# Nanobody design against a Trichococcus DNA topoisomerase

The target is a DNA topoisomerase from Trichococcus, possibly a single domain of it.

Target sequence: MSDTFFQEKTREQVLEWLRVKYDKGFRYVVRDCVNDTWLVIYSMKPKRYMDDGCWGYRERDFDNIESMPAEIIRNSDMHEISWNNRSPTDLEKLLKIGVK

Starting nanobody, numbered sequentially rather than by an antibody scheme: QVQLVETGGGLVQAGGSLRLSCAASGNIYRIKVMGWFRQAPGKQRELVAAIYIGGITEYADSVKGRFTISRDNTKGSVYLQMNSLKPEDTAVYYCAADLRLRDLNDMQYWGRGTQVTVSS

Here is the predicted structure of the unmutated complex.
Amino acid sequence: MSDTFFQEKTREQVLEWLRVKYDKGFRYVVRDCVNDTWLVIYSMKPKRYMDDGCWGYRERDFDNIESMPAEIIRNSDMHEISWNNRSPTDLEKLLKIGVK
Amino acid sequence: QVQLVETGGGLVQAGGSLRLSCAASGNIYRIKVMGWFRQAPGKQRELVAAIYIGGITEYADSVKGRFTISRDNTKGSVYLQMNSLKPEDTAVYYCAADLRLRDLNDMQYWGRGTQVTVSS
Repeated sequence: MSDTFFQEKTREQVLEWLRVKYDKGFRYVVRDCVNDTWLVIYSMKPKRYMDDGCWGYRERDFDNIESMPAEIIRNSDMHEISWNNRSPTDLEKLLKIGVK
Repeated sequence: QVQLVETGGGLVQAGGSLRLSCAASGNIYRIKVMGWFRQAPGKQRELVAAIYIGGITEYADSVKGRFTISRDNTKGSVYLQMNSLKPEDTAVYYCAADLRLRDLNDMQYWGRGTQVTVSS
């Protein structure tokens, strides 16, 4: 049985999904080193944890555990979103929101 | 540095229900996936259910429709509601968590487990 959530998404599908999530308050997209077939999105700027090879929220931003808005989507080929980026990718810039 | 404590196991008759709870402490703000695994004597440990950051869930075929994984957003706790229990559900149930989105066969943190015994 097909499981569309785990199915690789194209660049176009990812961008469409990101526009929807931006409207819901997400602002950053990243790719972890230890699992580079997924993208992760956050509403607040995540930190890159070198010892685990993954991004995550900072302790100080975690004021209320019920507010853990992060989501994932399967994509291996949007290489501009990379673990090697020293900063998380800003969705406003990626989606060209407010730019002609 | 995540600690996991399972509660809610016990003895129940076939057809009955149990709810397992998993309390997480430590670096819980970094958890990307939590799950329930089980191991019966002489068998390999197997995935029962997982819940990913963002709320996406995954279930073993043998428990679909009977078991529900959920989380308490206020506490970071994870639960397994087990309904319509069968003797073959008898096992030690383990809570597991990972700070990474890796293969569920290689989870980073594990609880001590809680026994679930389903009698005929």

The complexes here are computer models, and every binding outcome is a prediction drawn from them, not a measurement.

## CDR3 and CDR1 contacts

Step 1 makes the CDR3 swaps Arg100Asn and Leu101Asp in the starting nanobody, which serves as the reference. Predicted binding is greatly reduced. In the reference, Arg100 rests against target Val34, while Leu101 packs on target Asn35, Trp38 and Ile72 and hydrogen-bonds to Asn35 through its backbone. The variant has no reliable placement. A carboxylate plausibly suits the greasy site of Leu101 poorly, though either swap could contribute.

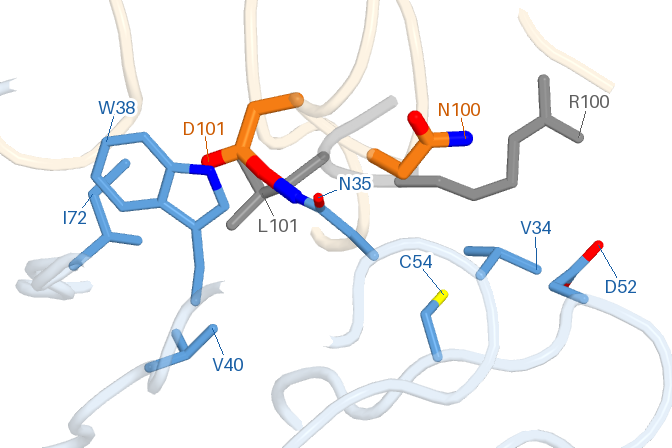
Leu101Asp and Arg100Asn near target Val34, Asn35, Trp38 and Ile72, with old side chains in gray, new ones in orange and target residues in blue. Dashes in these pictures mark polar contacts in a single prediction; the text follows the consensus of the predictions, so the two can differ.

Step 2 pairs Tyr29Lys with Lys32Tyr in CDR1, and comes out far behind in the prediction. The reference lays Tyr29 against target Tyr57, Arg58, Glu59 and Phe62. Its Lys32 forms a salt bridge with target Asp32, packs on target Val40 and hydrogen-bonds to the backbone of target Trp55. The variant does not dock convincingly, perhaps because both ring packing and the charge pair are given up.

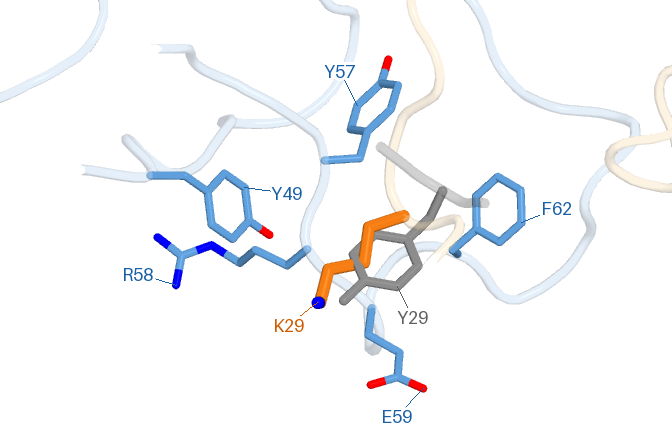
Tyr29Lys, overlaid on the reference pose, beside target Tyr57, Arg58, Glu59 and Phe62.

Step 3 combines Gly54Ala in CDR2 with Arg100Leu and Leu101Ala, giving a poorer predicted binder. Binder Gly54 only grazes target Ala70 and Glu71 in the reference, and the new contacts are too uncertain to read. Alanine is probably too short to reach target Trp38 and Ile72 as leucine does, but its effect is not isolated.

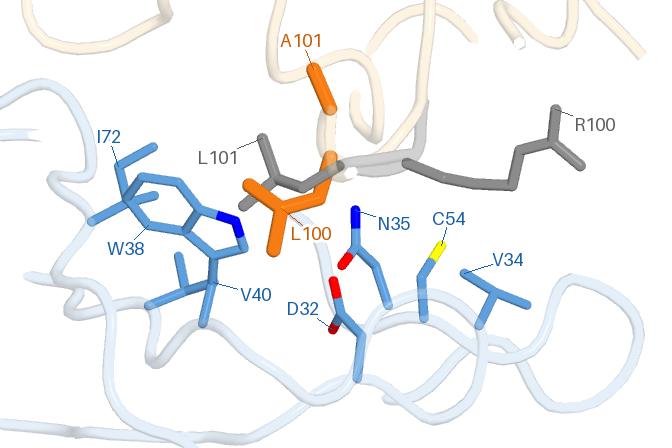
Arg100Leu and Leu101Ala near target Val34, Asn35, Trp38 and Ile72.

In step 4, Tyr29Lys and Lys32Val bring a large predicted loss. Again no dependable pose emerges. Valine could offer hydrophobic contact to target Val40, but cannot pair with target Asp32, and the ring at binder position 29 is missing as in step 2.

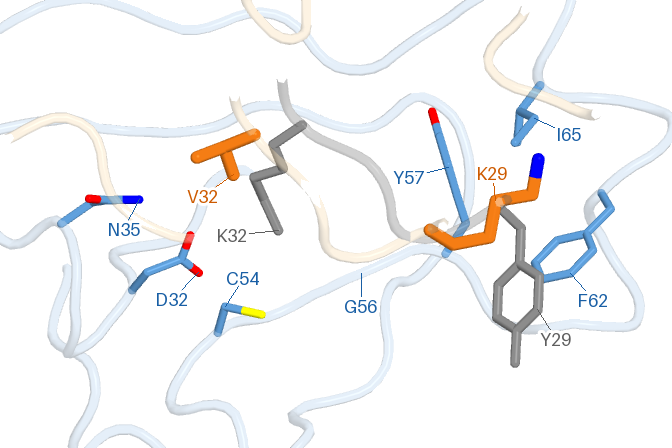
Tyr29Lys and Lys32Val with target Asp32, Tyr57, Phe62 and Ile65.

## CDR2 and the target's N-terminus

Step 5 introduces Ile56Tyr in CDR2 and Arg102Gly in CDR3. Predicted binding is improved. Where Ile56 packs only on target Phe5, Tyr56 spreads over target Ser2, Phe5 and Phe6 and hydrogen-bonds to the Ser2 backbone. Binder position 102 gives up its packing on target Val34, and the glycine merely brushes target Asn35. A broad ring against the phenylalanines is the likelier source of the gain, although neither swap is tested alone. Both carry forward into the new reference.

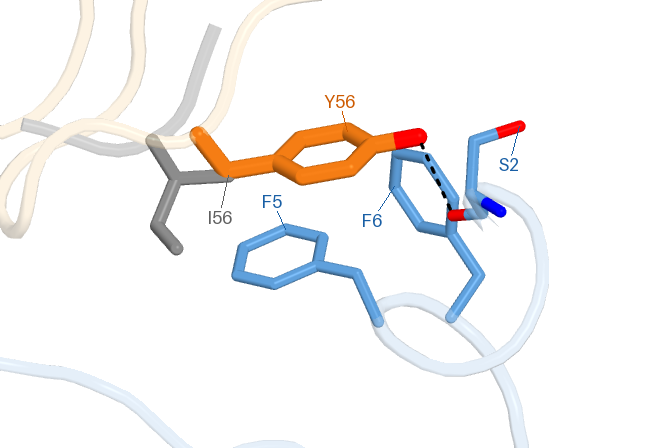
Ile56Tyr beside target Ser2, Phe5 and Phe6.

Step 6 tries Tyr52Met and Ile53Phe, both in CDR2, and the result is a much poorer predicted binder. Tyr52 lies against target Phe5 and Phe6, whereas methionine touches Phe5 and Ile72. Phe53 meets target Pro69 instead of the Ala70 and Ile72 that Ile53 covers. Elsewhere, binder Leu101 leaves target Asn35 and Trp38 for Val40, and binder Lys32 gains a hydrogen bond to target Tyr42. Both replacements are hydrophobic, so shape appears to matter here as well.

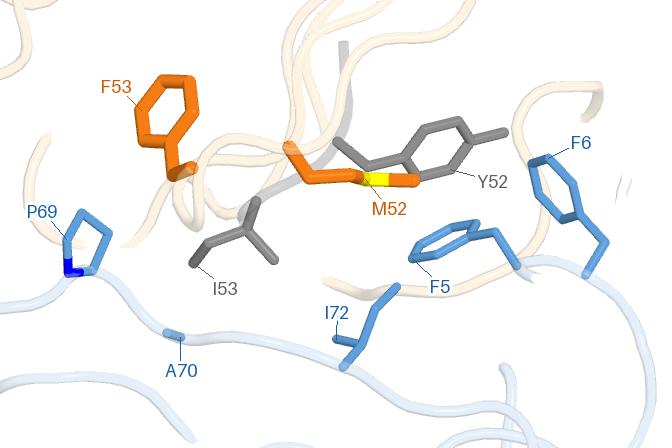
Tyr52Met and Ile53Phe among target Phe5, Phe6, Pro69, Ala70 and Ile72.

Step 7, Tyr52Asp with Tyr56Arg, is predicted to diminish binding sharply. Both binder positions still touch target Phe5, but neither retains Phe6. The pose shifts, with the new aspartate against target Ile72, the arginine hydrogen-bonded to that residue's backbone, and binder Ile53 pulled off it. Charged side chains seem poor substitutes for rings on this nonpolar surface.

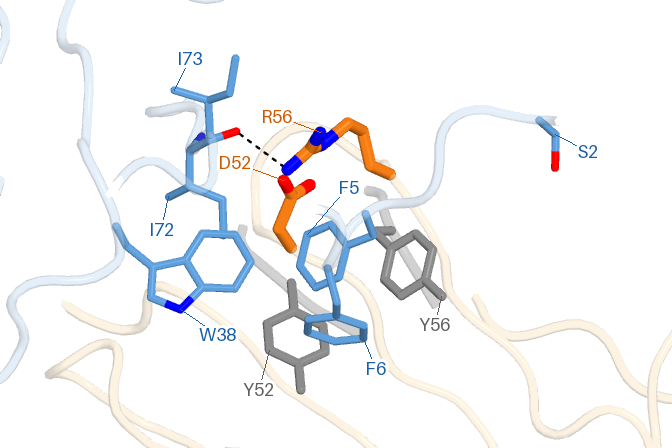
Tyr56Arg and Tyr52Asp near target Ser2, Phe5, Phe6 and Ile72.

With Tyr52Pro and Tyr56Thr in step 8, predicted binding is again greatly reduced. The proline makes no lasting contact, the threonine packs only on target Met1, and binder Ile53 trades target Ile72 for Pro69. Neither small residue covers the target's phenylalanines, which suggests that the loss in step 7 is about more than charge.

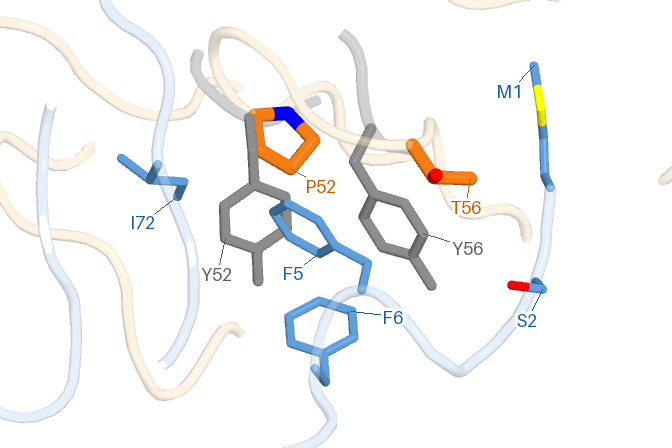
Tyr56Thr and Tyr52Pro with target Met1, Ser2, Phe5, Phe6 and Ile72.

## Combinations across the loops

Step 9 joins Tyr56Ser to the CDR3 swaps Leu99Asp and Leu101Phe. It falls far behind in the prediction, and no trustworthy pose is found. Serine lacks the ring that covers target Phe5 and Phe6. Leu99 lightly touches target Asp52 and Cys54, so an aspartate there may face a like charge, while phenylalanine may be too bulky for the site of Leu101.

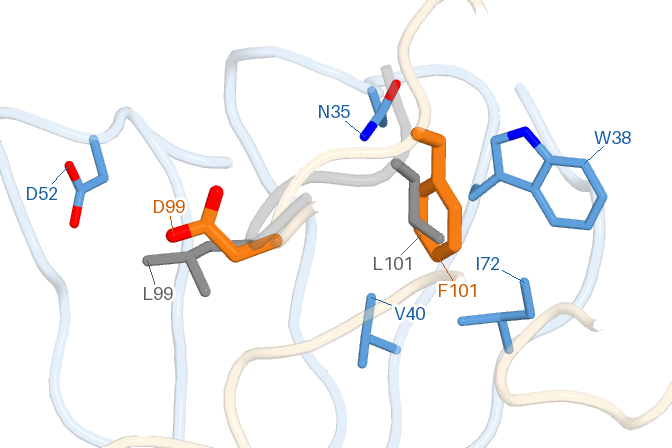
Leu101Phe and Leu99Asp near target Asn35, Trp38, Asp52 and Ile72.

Step 10 makes Tyr52Asp, Arg100Gly and Gln108Ile, for a large predicted loss. The variant's placement is uncertain. Binder Gln108 in CDR3 has no persistent target contact, so the likelier costs are the ring removed from target Phe5 and Phe6 and the side chain removed from target Val34.

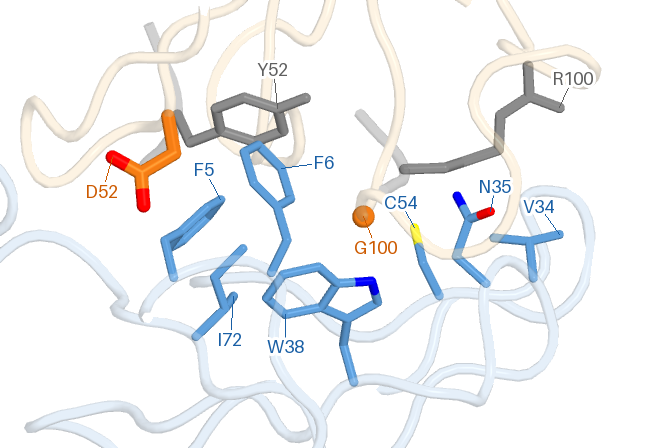
Tyr52Asp and Arg100Gly with target Phe5, Phe6 and Val34.

Step 11 brings together Tyr29His, Tyr52Ser and Gly54Asp, making a far poorer predicted binder. In a shifted pose, His29 packs on target Phe62 rather than Tyr57, Arg58 and Glu59, and Ser52 only skims target Phe6 and Ile72. The new Asp54 sits against target Glu71, where repulsion is likely. Binder Ile53 loses target Ile72, and binder Leu101 loses its packing on target Asn35. A salt bridge from binder Arg30 to target Asp51 and packing of binder Arg100 on target Asp32 appear, but evidently do not compensate.

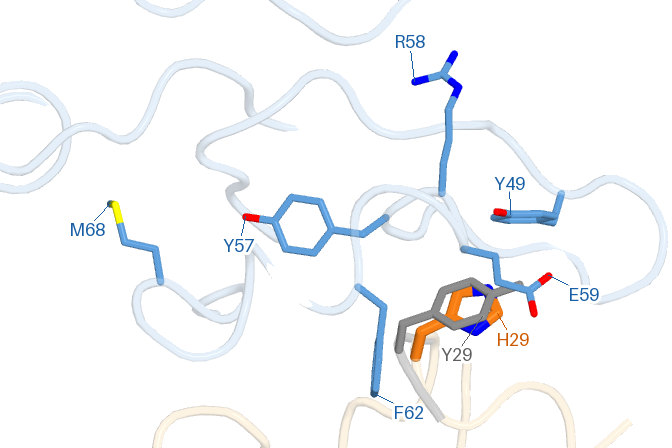
Tyr29His beside target Tyr57, Arg58, Glu59 and Phe62.

In step 12, Arg30Tyr and Tyr52Met are predicted to diminish binding greatly. Arg30 in CDR1 packs on target Tyr49 and forms a salt bridge with target Asp52. The variant gives no credible pose, so contacts cannot explain the result. It does share Tyr52Met with step 6, which casts suspicion on that swap.

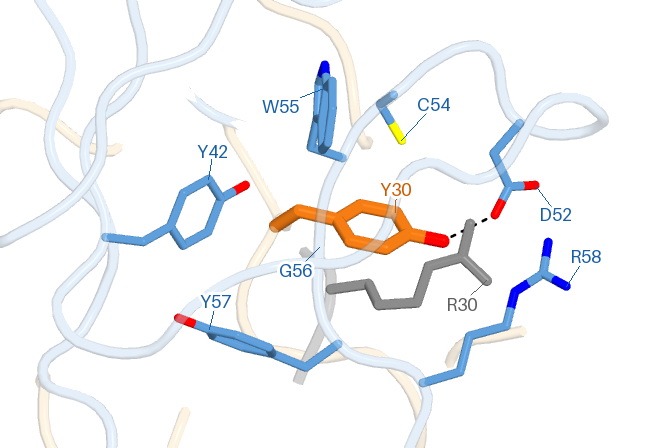
Arg30Tyr near target Asp52, Cys54, Trp55 and Tyr57.

## The surfaces around target Tyr57 and Asn35

Step 13 tests Tyr29Phe with Leu101Gly. Predicted binding is strongly reduced. Phe29 keeps the tyrosine's contacts and adds target Phe62 and Met68. Gly101 preserves the backbone hydrogen bond to target Asn35, and binder Arg100 gains one too, but the leucine's packing on target Asn35, Trp38 and Ile72 disappears. This points to the Leu101 side chain as something backbone bonds cannot replace.

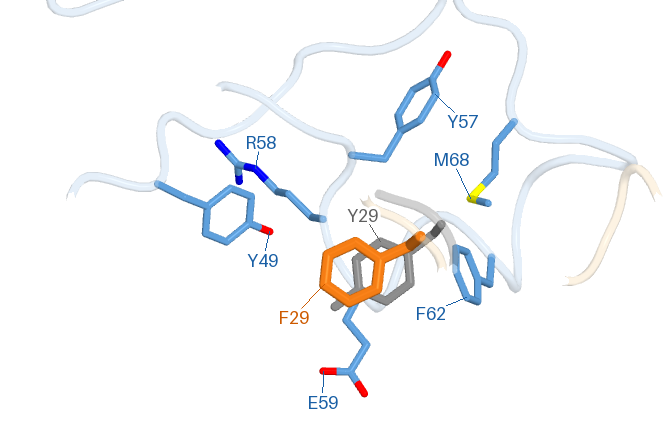
Tyr29Phe among target Tyr57, Arg58, Glu59, Phe62 and Met68.

Step 14 pairs Tyr29Phe with Lys32Tyr and comes out behind in the prediction. Phe29 now packs on target Ile65, away from Tyr57, Arg58 and Glu59. Binder Tyr32 still touches target Val40, but a neutral hydrogen bond replaces the salt bridge to target Asp32, and the bond to the target Trp55 backbone is gone. The missing positive charge is a plausible cause, though the ring at position 29 also moves.

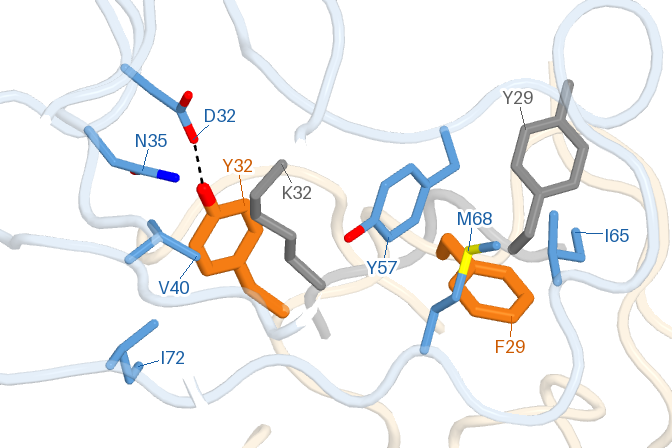
Lys32Tyr and Tyr29Phe with target Asp32, Val40, Tyr57 and Ile65.

Step 15, Tyr52Pro plus Leu101Val, yields a large predicted loss. The proline again has no stable partner. Val101 keeps the backbone bond to target Asn35 and touches target Ile72, but no longer packs on Asn35 or Trp38, presumably being too short. The pose shifts, binder Tyr56 loses target Phe6, and binder Ile53 slides from target Ile72 to Pro69.

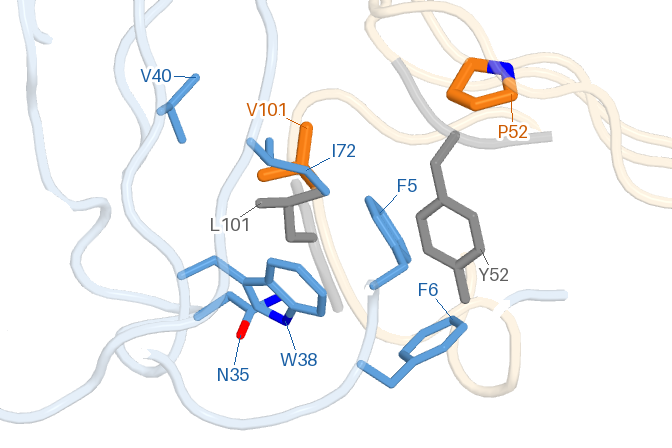
Leu101Val and Tyr52Pro near target Phe5, Phe6, Asn35, Trp38 and Ile72.

Step 16 combines Tyr29Phe, Arg30Met and Leu99Phe, and is a better predicted binder. Phe29 keeps target Tyr57 and exchanges Arg58 and Glu59 for the nonpolar Ile65 and Met68, while binder Asn27 picks up target Arg58. Met30 packs on target Tyr49 and Asp52 without the former salt bridge. Phe99 packs on target Asp52 and Cys54, which leucine scarcely reaches, and its backbone hydrogen-bonds to target Asn35. Fuller packing probably outweighs the lost charge pair, but no single swap can take the credit. All three carry forward.

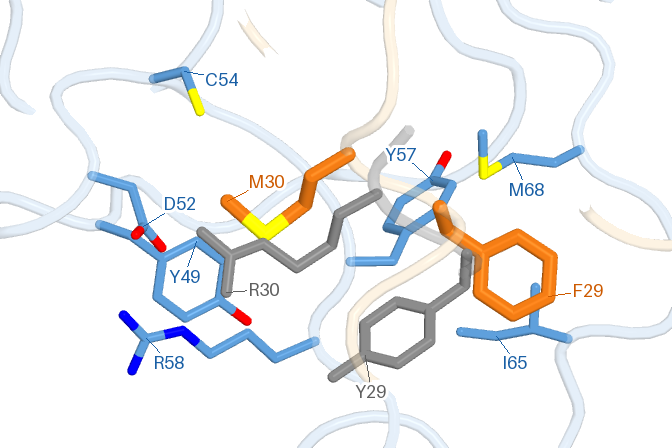
Arg30Met and Tyr29Phe with target Tyr49, Asp52, Tyr57, Ile65 and Met68.

## The resulting design

The step 16 design is the best overall, carrying Tyr29Phe, Arg30Met, Ile56Tyr, Leu99Phe and Arg102Gly. Its predicted binding is greatly improved over the start, and its interface is modeled with confidence.

Final sequence: QVQLVETGGGLVQAGGSLRLSCAASGNIFMIKVMGWFRQAPGKQRELVAAIYIGGYTEYADSVKGRFTISRDNTKGSVYLQMNSLKPEDTAVYYCAADFRLGDLNDMQYWGRGTQVTVSS

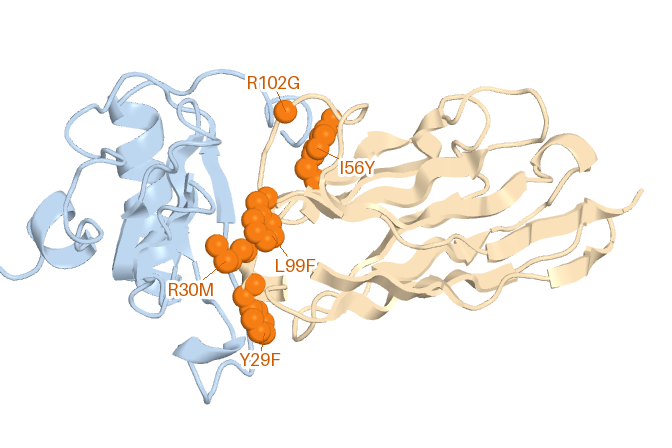
The whole final complex, with the target pale blue, the binder pale orange and side chains that differ from the start as orange spheres.

## What this target wants

Every step changes several residues, so these preferences are inferences. In CDR2, the predictions favor tyrosines at binder positions 52 and 56 against target Phe5 and Phe6, with Ile53 on target Ala70 and Ile72.

In CDR3, they favor Leu101 against target Asn35, Trp38 and Ile72, Arg100 on target Val34, and phenylalanine at binder position 99 over target Asp52 and Cys54. Binder position 102 can do without a side chain.

In CDR1, they favor phenylalanine at position 29 near target Tyr57, Ile65 and Met68, and Lys32 paired with target Asp32. Methionine serves at binder position 30, so that salt bridge appears dispensable.

The predictions disfavor designs that strip the CDR2 rings, replace Leu101 or Lys32, put lysine or histidine at binder position 29, or bring acidic side chains near target Glu71 or Asp52.